Recognition of a flavin reductase-like protein by a nanobody

The target was a flavin reductase-like domain-containing protein, possibly represented here by just one domain. The site lay where the end of a helix met neighboring strands and loops.

Target sequence: MNKISLNTGITMFPMPAAVISVGFGEEANLITLAYIGKVCMNPPIIAISLQPKRHSYKLIEKHGEFVINYPTKDQLREMDYCGTRSGRDVNKWEDLNLTKEQGIVVQVPMVKEFPWNMECKVIKRIELGSHVCYFGEVVTTHSDSRFVTNNRLDPEKFNCFAYINGNYIGLQNGIIGNHGFSMK

Starting nanobody sequence: QVQLVESGGGSVQAGGSLRLSCVASGDTFSIREMGWFRQAPGKEREGVAALNSFTSYTYYADSVKGRFTVSLDNAKNTVYLQMNSLKPEDTALYYCAARLSPTEDWLAPEKFDYWGQGTQVTVSA

The predicted pose of the binder on its target:
């Protein structure tokens, strides 16, 4: 094995990607982010990071809420659209025929057409270099029933994909091991 | 349940300064936004300033922009209103308020869930 040194840069493999809704009412907007991580189980906290120059930054600052909407792989066009345009310039809901759906707790709407939605309240923010990181407590999770088994996401039913270096990468379906299998 | 207690009111001559404080107690983690309101005799209660408890966002009534600053000390669960360049028309009973959900109408009193007892500010000509 011959290793080479590469220049710096953050390459996480694989990265999640989701469409984040922010704001509510007429100003509600959508943005695709890949800087997403589960960072705490109790309370359940997801971190998202975005640049202050983004239109959606102002909406998160203003309201302190967001919704994480996870599409299927058949909805990649909508995801890419939300990541390559600014809500300052276009109406993403109308352009993509997406429906604002009111959740249970936060004022920010869910994307009705996307099957997995997490309502989040900002509980902490940290200014970093190019990005602000928001820690959102997940206060309610919604799912299309097709993807749920025993009140949990079923990885055999939900076709996940990853984001790597500007590419949407399919994952092989099927469970290849369970947590703790090495203890047997 | 949230309790709010204001302090720092008083009398001052025009051009002077005062700093109001509002200490929150009880279920303070449920508070999403805090604000200051005022009511002069014979007038309706009006919004002065508000902030989001978890971000740095602030909102001000036009009549106080540039003169008043709202801030929050999370360690003390205390919101402040720094009032500079005070005018006789700022004379009012000042209330601290809190709400558990965001709204687009930042300074509408009907959108706030909890209220303090008020502290009097009197500005002499």
């Amino acid at each position: 094995m011959n290793k080479i040194s590469l220049n710096t840069g953050i390459t996480m493999f694989p990265m999640p990607a989701a469409v984040i809704s922010v704001g509510f009412g007429e100003e509600a907007n959508l943005i695709t982010l890949a800087y997403i991580g589960k960072v705490c189980m109790n309370p359940p906290i997801i971190a998202i990071s975005l640049q202050p120059k983004r239109h959606s930054y102002k909406l998160i600052e203003k309201h302190g809420e967001f919704v994480i909407n996870y599409p299927t792989k058949d909805q990649l066009r909508e995801m890419d659209y939300c990541g390559t345009r600014s809500g300052r310039d276009v109406n993403k809901w109308e352009d993509l025929n997406l429906t604002k759906e009111q959740g249970i707790v936060v004022q920010v709407p869910m994307v009705k057409e996307f099957p997995w939605n997490m309502e989040c309240k900002v509980i902490k923010r940290i200014e970093l270099g190019s990005h602000v990181c928001y820690f959102g407590e997940v206060v309610t999770t919604h799912s299309d029933s097709r993807f749920v088994t025993n009140n949990r996401l079923d990885p055999e039913k939900f076709n996940c994909f990853a984001y790597i270096n500007g590419n949407y990468i399919g994952l092989q379906n099927g469970i290849i091991g369970n947590h703790g299998f090495s203890m047997k | 349940q949230v309790q709010l207690v204001e302090s720092g009111g008083g009398s001052v001559q025009a051009g002077g300064s005062l700093r109001l404080s509002c200490v929150a107690s009880g279920d303070t983690f449920s508070i999403r936004e805090m604000g200051w309101f005022r009511q002069a005799p014979g007038k309706e209660r009006e919004g002065v300033a508000a902030l989001n408890s978890f971000t740095s966002y602030t909102y001000y009534a036009d009549s106080v922009k540039g003169r008043f600053t709202v801030s929050l000390d999370n360690a003390k669960n205390t919101v402040y209103l720094q009032m500079n360049s005070l005018k006789p028309e700022d004379t009012a009973l000042y209330y601290c308020a809190a709400r558990l959900s965001p709204t687009e109408d930042w300074l509408a009193p009907e959108k706030f869930d909890y209220w303090g007892q008020g502290t009097q500010v009197t500005v002499s000509a």

All structures and binding outcomes described here came from computational prediction, not from measurement. Residues were numbered sequentially along each chain, without an antibody numbering scheme.

The starting nanobody, which served as the first lead, reached the site with all three complementarity-determining regions (CDRs). CDR1 met the target near Gly64 and Val122, CDR2 lay along target residues Glu61 to His63 and the Val122 strand, and CDR3 approached target Phe24 and Gln107.

The first variant changed Arg32 to Ala in CDR1 and Tyr57 to Trp in CDR2. Arg32 had hydrogen bonded to the backbone of target Gly64 and Val122 and rested against Lys121, while Tyr57 lay against target Glu61 and Lys62. Predicted binding was much weaker, and the nanobody could not be placed reliably. Alanine cannot supply arginine's side-chain hydrogen bonds, although the larger ring at 57 may also have interfered.

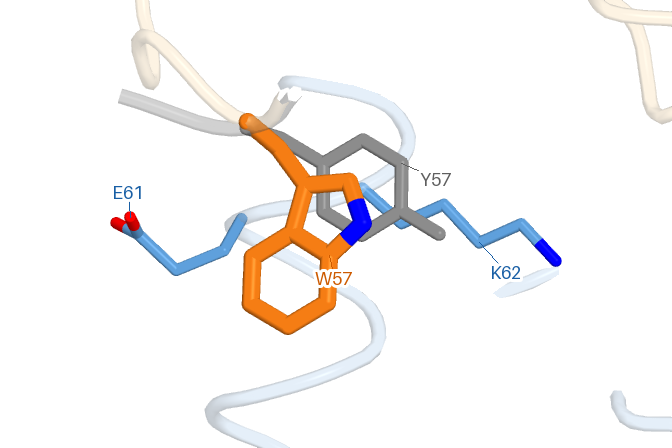
Tyr57 to Trp, overlaid on the earlier pose near target Glu61 and Lys62, with the old side chain gray, the new one orange and target residues blue. Dashes in these pictures mark polar contacts in a single prediction; the text follows the consensus of the predictions, so the two can differ.

In CDR3, Glu104 to Thr replaced a residue that touched target Phe24 and sat near the like charge of Glu27. The variant was inferior by the score, with an uncertain pose. Removing the charge was evidently not enough, perhaps because short, branched threonine fitted poorly beside the ring.

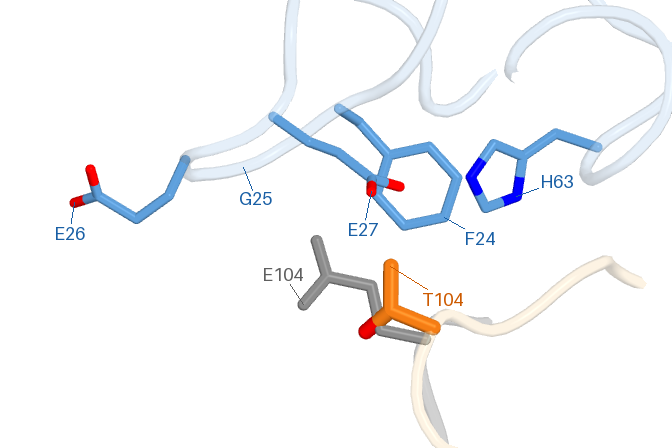
Glu104 to Thr, near target Phe24, Glu27 and His63.

Phe54 to Met was paired with Tyr57 to Pro, removing the CDR2 rings that lay on target Val122 and Ile123 and on Glu61 and Lys62, respectively. The pair was predicted to destabilize the complex greatly, and no dependable pose emerged. Lost aromatic surface or a proline-distorted backbone could have been responsible.

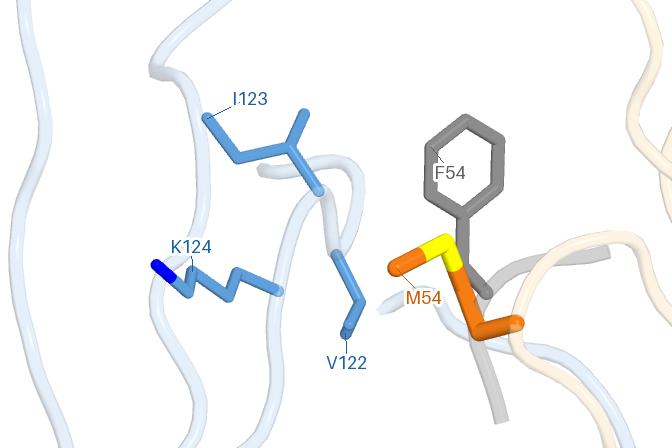
Phe54 to Met, overlaid on the earlier pose near target Val122 and Ile123.

Another variant combined Ser30 to Asn in CDR1 with Pro102 to Phe in CDR3. Ser30 had no lasting contact, whereas Pro102 nestled among target Phe24, His63, Glu65 and Gln107. These replacements were predicted to be very harmful and left the pose unresolved. A phenyl ring plausibly overfilled the proline's niche, though that change was not examined alone.

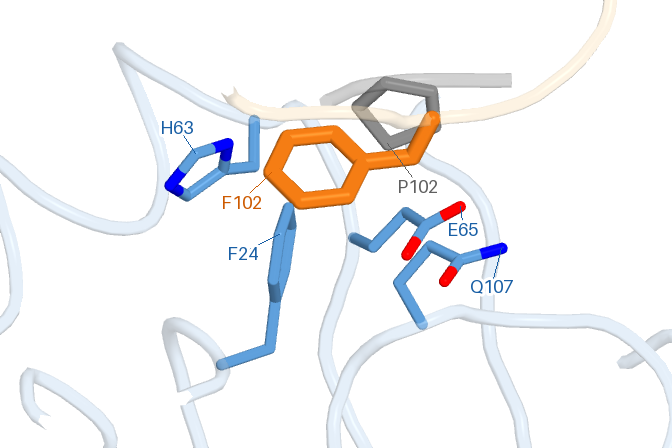
Pro102 to Phe, overlaid on the earlier pose among target Phe24, His63, Glu65 and Gln107.

Ser56 to Asn in CDR2 came with Thr103 to His in CDR3. Ser56 had only grazed target Glu61 and Arg125, and Thr103 target Phe24 and His63. Predicted binding was much stronger, and this variant became the current lead. The backbone of Asn56 hydrogen bonded to target Glu61, while His103 remained peripheral. Elsewhere, nanobody Glu33 gained a hydrogen bond to target His63, and nanobody Trp106 settled against that same histidine. The pair may therefore have acted partly by seating the loops better.

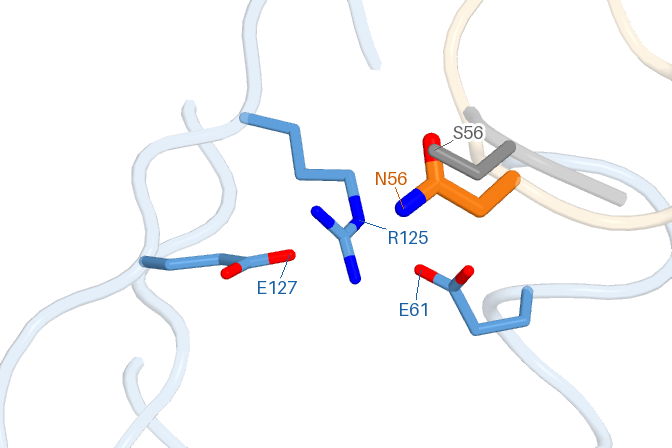
Ser56 to Asn, near target Glu61, Arg125 and Glu127.

Arg32 to Val and Asn52 to Gln altered two residues that bonded to the target backbone, the arginine at Gly64 and Val122 and the CDR2 asparagine at His63. The variant was far inferior to the current lead by the score, and its placement was unreliable. Backbone hydrogen bonds demand precise reach, which probably neither a nonpolar residue nor a lengthened amide could provide.

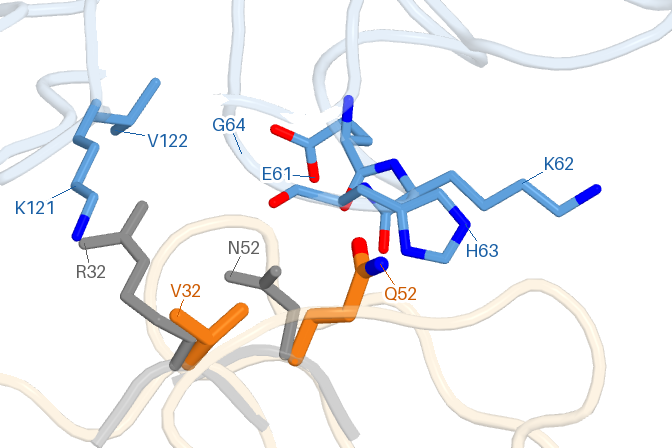
Arg32 to Val and Asn52 to Gln, overlaid on the earlier pose near target His63, Gly64 and Val122.

Asn56 to Gly and His103 to Ser replaced the residue bonded to target Glu61 and the one skirting Phe24 and His63. Together they were predicted to weaken binding sharply. Gly56 held no stable contact, Ser103 stayed marginal, and nanobody Glu33 and Trp106 both lost their hold on target His63. These smaller residues may have left the loops less well supported.

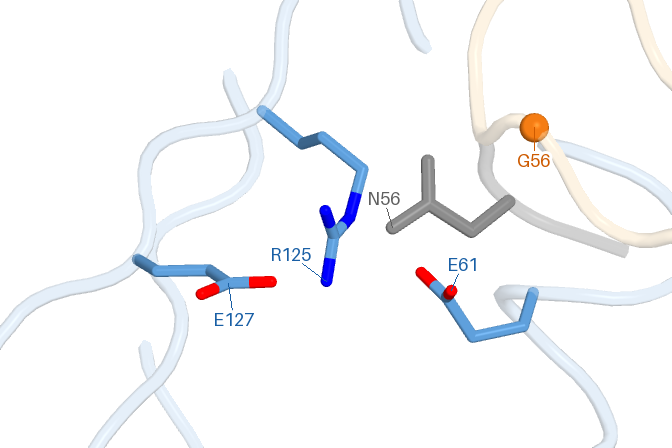
Asn56 to Gly, near target Glu61 and Arg125.

Thr55 to Ser and Asn56 to Phe changed adjacent CDR2 residues that both hydrogen bonded to target Glu61, with Thr55 also leaning against it. Predicted binding was far weaker, with no trustworthy pose. The missing methyl group or a bulky ring in this polar region could have disturbed the loop.

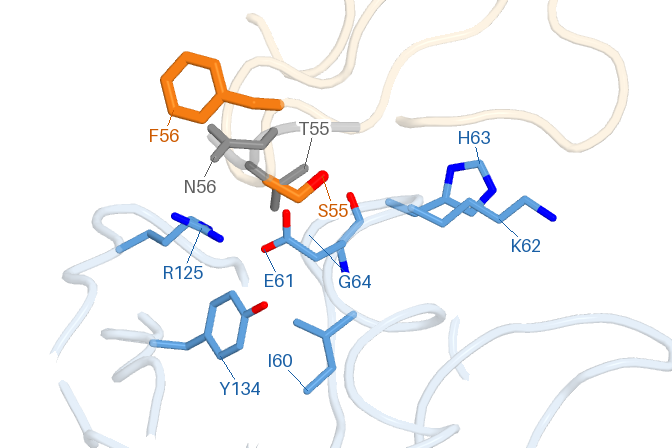
Thr55 to Ser and Asn56 to Phe, overlaid on the earlier pose near target Glu61 and Arg125.

Ser101 to Ile enlarged a CDR3 residue that just brushed target Gln107. The replacement was predicted to be harmless but of no clear benefit, and it was not retained. Isoleucine made fuller contact with Gln107, but nonpolar contact with a polar loop residue apparently contributed little.

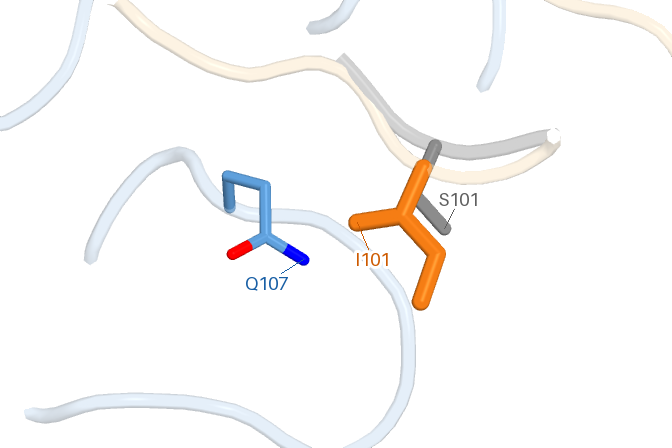
Ser101 to Ile, beside target Gln107.

Asn52 to Lys and Tyr57 to Gln removed the amide bonded to the backbone of target His63 and the ring lying on Glu61 and Lys62. The variant was predicted to destabilize the complex severely and found no definite pose. Long, flexible side chains were probably poor substitutes for a compact amide and a flat ring.

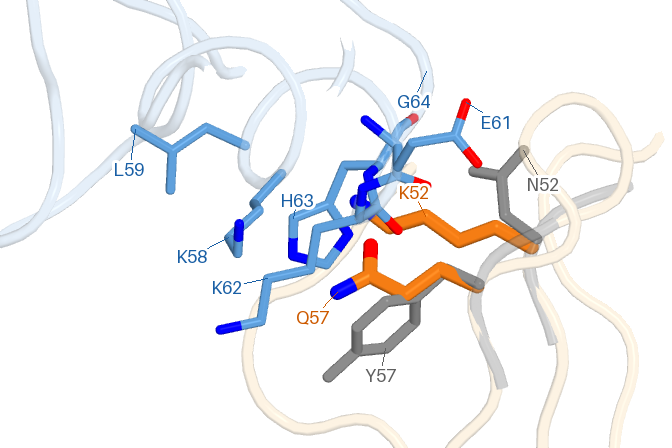
Asn52 to Lys and Tyr57 to Gln, overlaid on the earlier pose near target Glu61, Lys62 and His63.

Phe112 to Tyr added a hydroxyl to a CDR3 residue that made no persistent contact with the target. This variant was superior by the score and became the current lead. Tyr112 also stayed clear of the target, and nanobody Pro102 lost its contact with target Gln107. The contacts did not explain the gain.

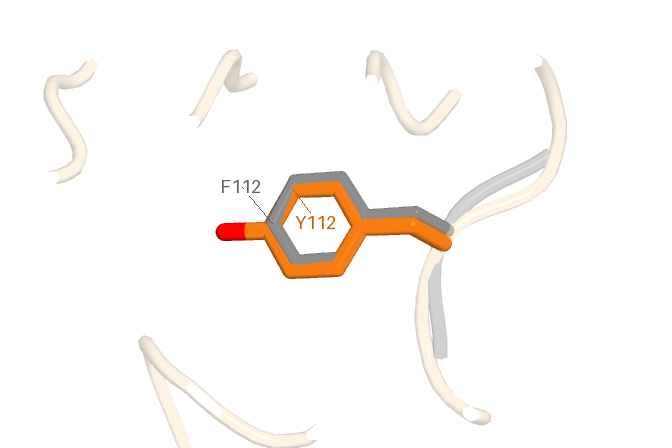
Phe112 to Tyr, with no target residue close enough to be drawn.

Ser101 to Ile then returned alongside Glu104 to Asn. In the current lead, Ser101 lightly touched target Gln107, and Glu104 only skimmed target Phe24, Gly25 and His63. The pair was predicted to strengthen binding, and both replacements were carried forward. Ile101 again rested on target Gln107, while Asn104 lay against target Phe24 and hydrogen bonded to its backbone and to His63. Since Ile101 alone had been neutral in the previous lead, Asn104 was the likelier contributor. Its amide could both donate and accept hydrogen bonds without bringing a negative charge near target Glu27.

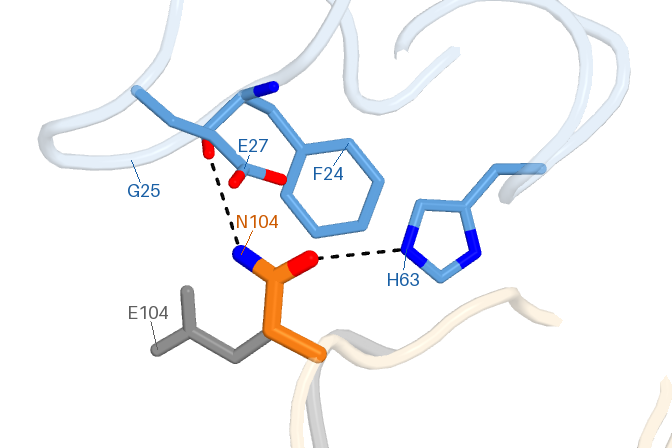
Glu104 to Asn, near target Phe24, Glu27 and His63.

Phe54 to Leu and Thr55 to Ser trimmed the side chains covering target Val122 and Ile123 and target Glu61, respectively. Conservative as they were, the replacements were predicted to be very harmful, and the binding mode became uncertain. This part of CDR2 seemed to depend on exact shape as well as chemical class.

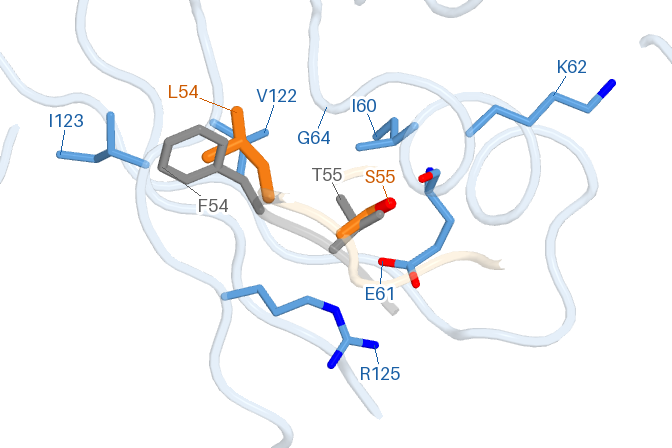
Phe54 to Leu and Thr55 to Ser, overlaid on the earlier pose near target Glu61, Val122 and Ile123.

Arg32 to Tyr was combined with Asn56 to Gly. Arg32 still bridged the backbone of target Gly64 and Val122, and Asn56 now touched target Arg125 besides bonding to Glu61. Predicted binding was much weaker, and no pose could be assigned with confidence. A single hydroxyl was unlikely to reproduce arginine's spread of donors, and glycine may have loosened CDR2.

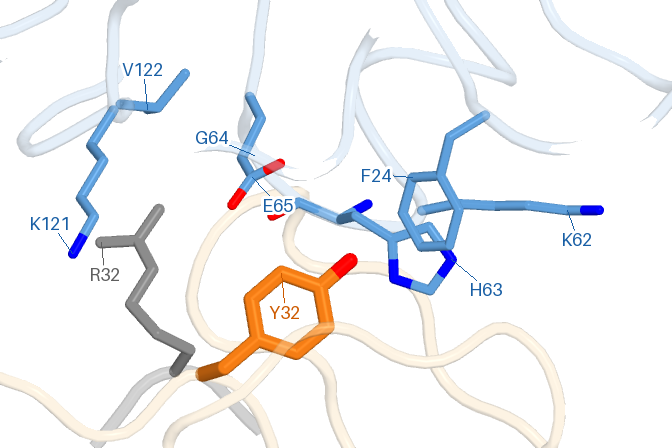
Arg32 to Tyr, overlaid on the earlier pose near target Gly64, Lys121 and Val122.

Arg32 to Tyr also appeared with Asn104 to Asp, which altered both that backbone bridge and the amide bonded to target Phe24 and His63. By the score the variant was greatly inferior, again without a reliable pose. Besides the loss of arginine, aspartate lacked the amide's donor and restored a negative charge near target Glu27, either of which could have mattered.

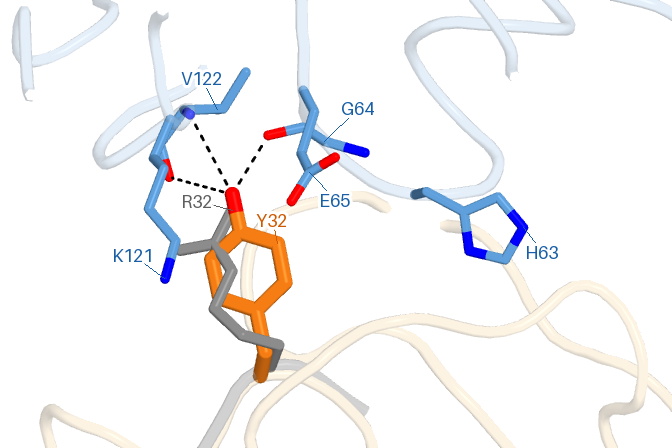
Arg32 to Tyr, near target Gly64, Lys121 and Val122.

Arg32 to Asn and Tyr57 to Phe shortened the residue bonded to target Gly64 and Val122 and took the hydroxyl from the ring beside Glu61 and Lys62. The pair was predicted to weaken binding markedly, leaving the pose in doubt. Asparagine was probably too short to span both backbone groups, and the hydroxyl's role could not be separated.

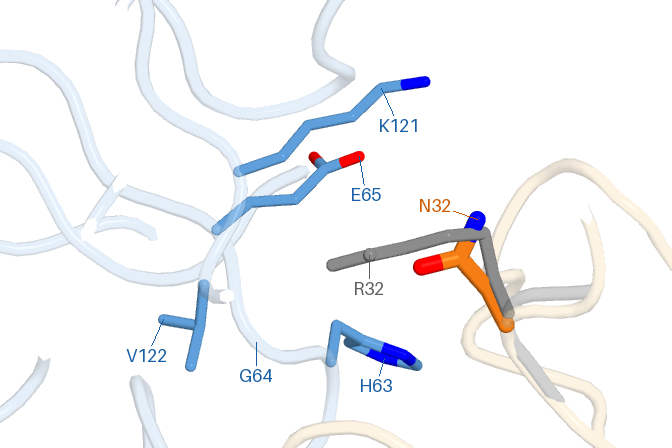
Arg32 to Asn, overlaid on the earlier pose near target Gly64, Lys121 and Val122.

Asn56 to Ser and His103 to Thr restored the starting residues, one beside target Glu61 and Arg125 and the other at the edge of Phe24 and His63. Predicted binding was far weaker. Ser56 kept the backbone bond to target Glu61 and added another hydrogen bond to it, while Thr103 remained peripheral. However, nanobody Glu33 lost its bond to target His63, and nanobody Asn52 and Trp106 no longer pressed against that residue. Enclosing the target histidine thus appeared to matter more than an extra bond to Glu61.

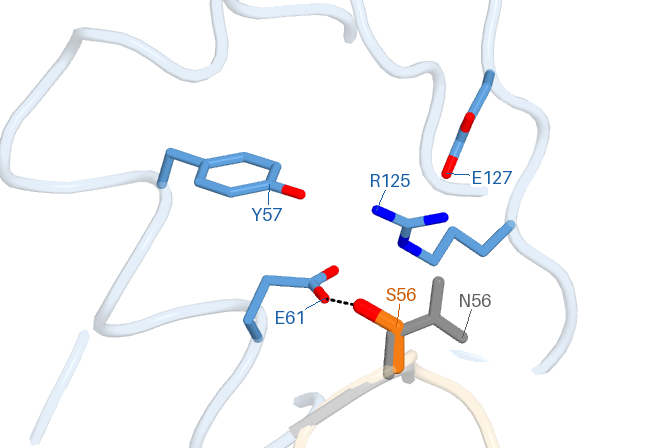
Asn56 to Ser, near target Glu61, Arg125 and Glu127.

Thr55 to Asp and Tyr57 to Lys introduced charges at two residues that lay against target Glu61, the tyrosine also touching Lys62. The variant was predicted to destabilize the complex strongly and had no credible pose. Aspartate near target Glu61 and lysine near target Lys62 may each have met repulsion.

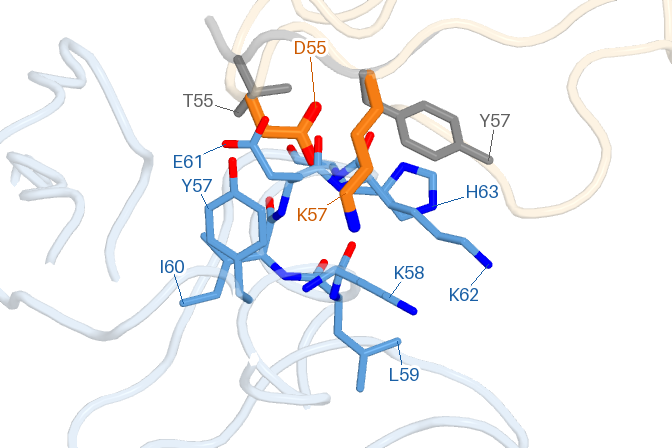
Thr55 to Asp and Tyr57 to Lys, overlaid on the earlier pose near target Glu61 and Lys62.

The best design overall carried Ser56 to Asn, Ser101 to Ile, Thr103 to His, Glu104 to Asn and Phe112 to Tyr. It was far superior to the starting nanobody by the score, and its interface was predicted with confidence.

Final nanobody sequence: QVQLVESGGGSVQAGGSLRLSCVASGDTFSIREMGWFRQAPGKEREGVAALNSFTNYTYYADSVKGRFTVSLDNAKNTVYLQMNSLKPEDTALYYCAARLIPHNDWLAPEKYDYWGQGTQVTVSA

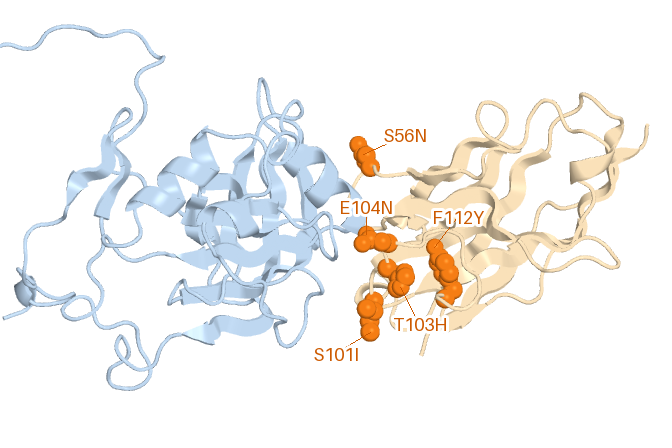
The whole final complex, with the target pale blue, the nanobody pale orange and the side chains that differ from the start as orange spheres.

The predictions favored a binder that hydrogen bonded to the target's exposed backbone and surrounded its His63. On the nanobody, this meant a long, multiple donor at Arg32, short neutral amides at Asn52 and Asn104, and a hydroxyl with an adjacent methyl at Thr55. Aromatic rings at Phe54, Tyr57 and Trp106, the compact Pro102 and the acidic Glu33 completed the fit. Asn56 and His103 were favored as a pair, Tyr112 helped for no evident reason, and Ile101 appeared optional.

The predictions disfavored variants that replaced Arg32, lengthened Asn52, removed the CDR2 rings, put bulk at nanobody position 102, or placed like charges beside target Glu27, Glu61 or Lys62. Because these changes came in pairs, the evidence applied more firmly to the combinations than to any single residue.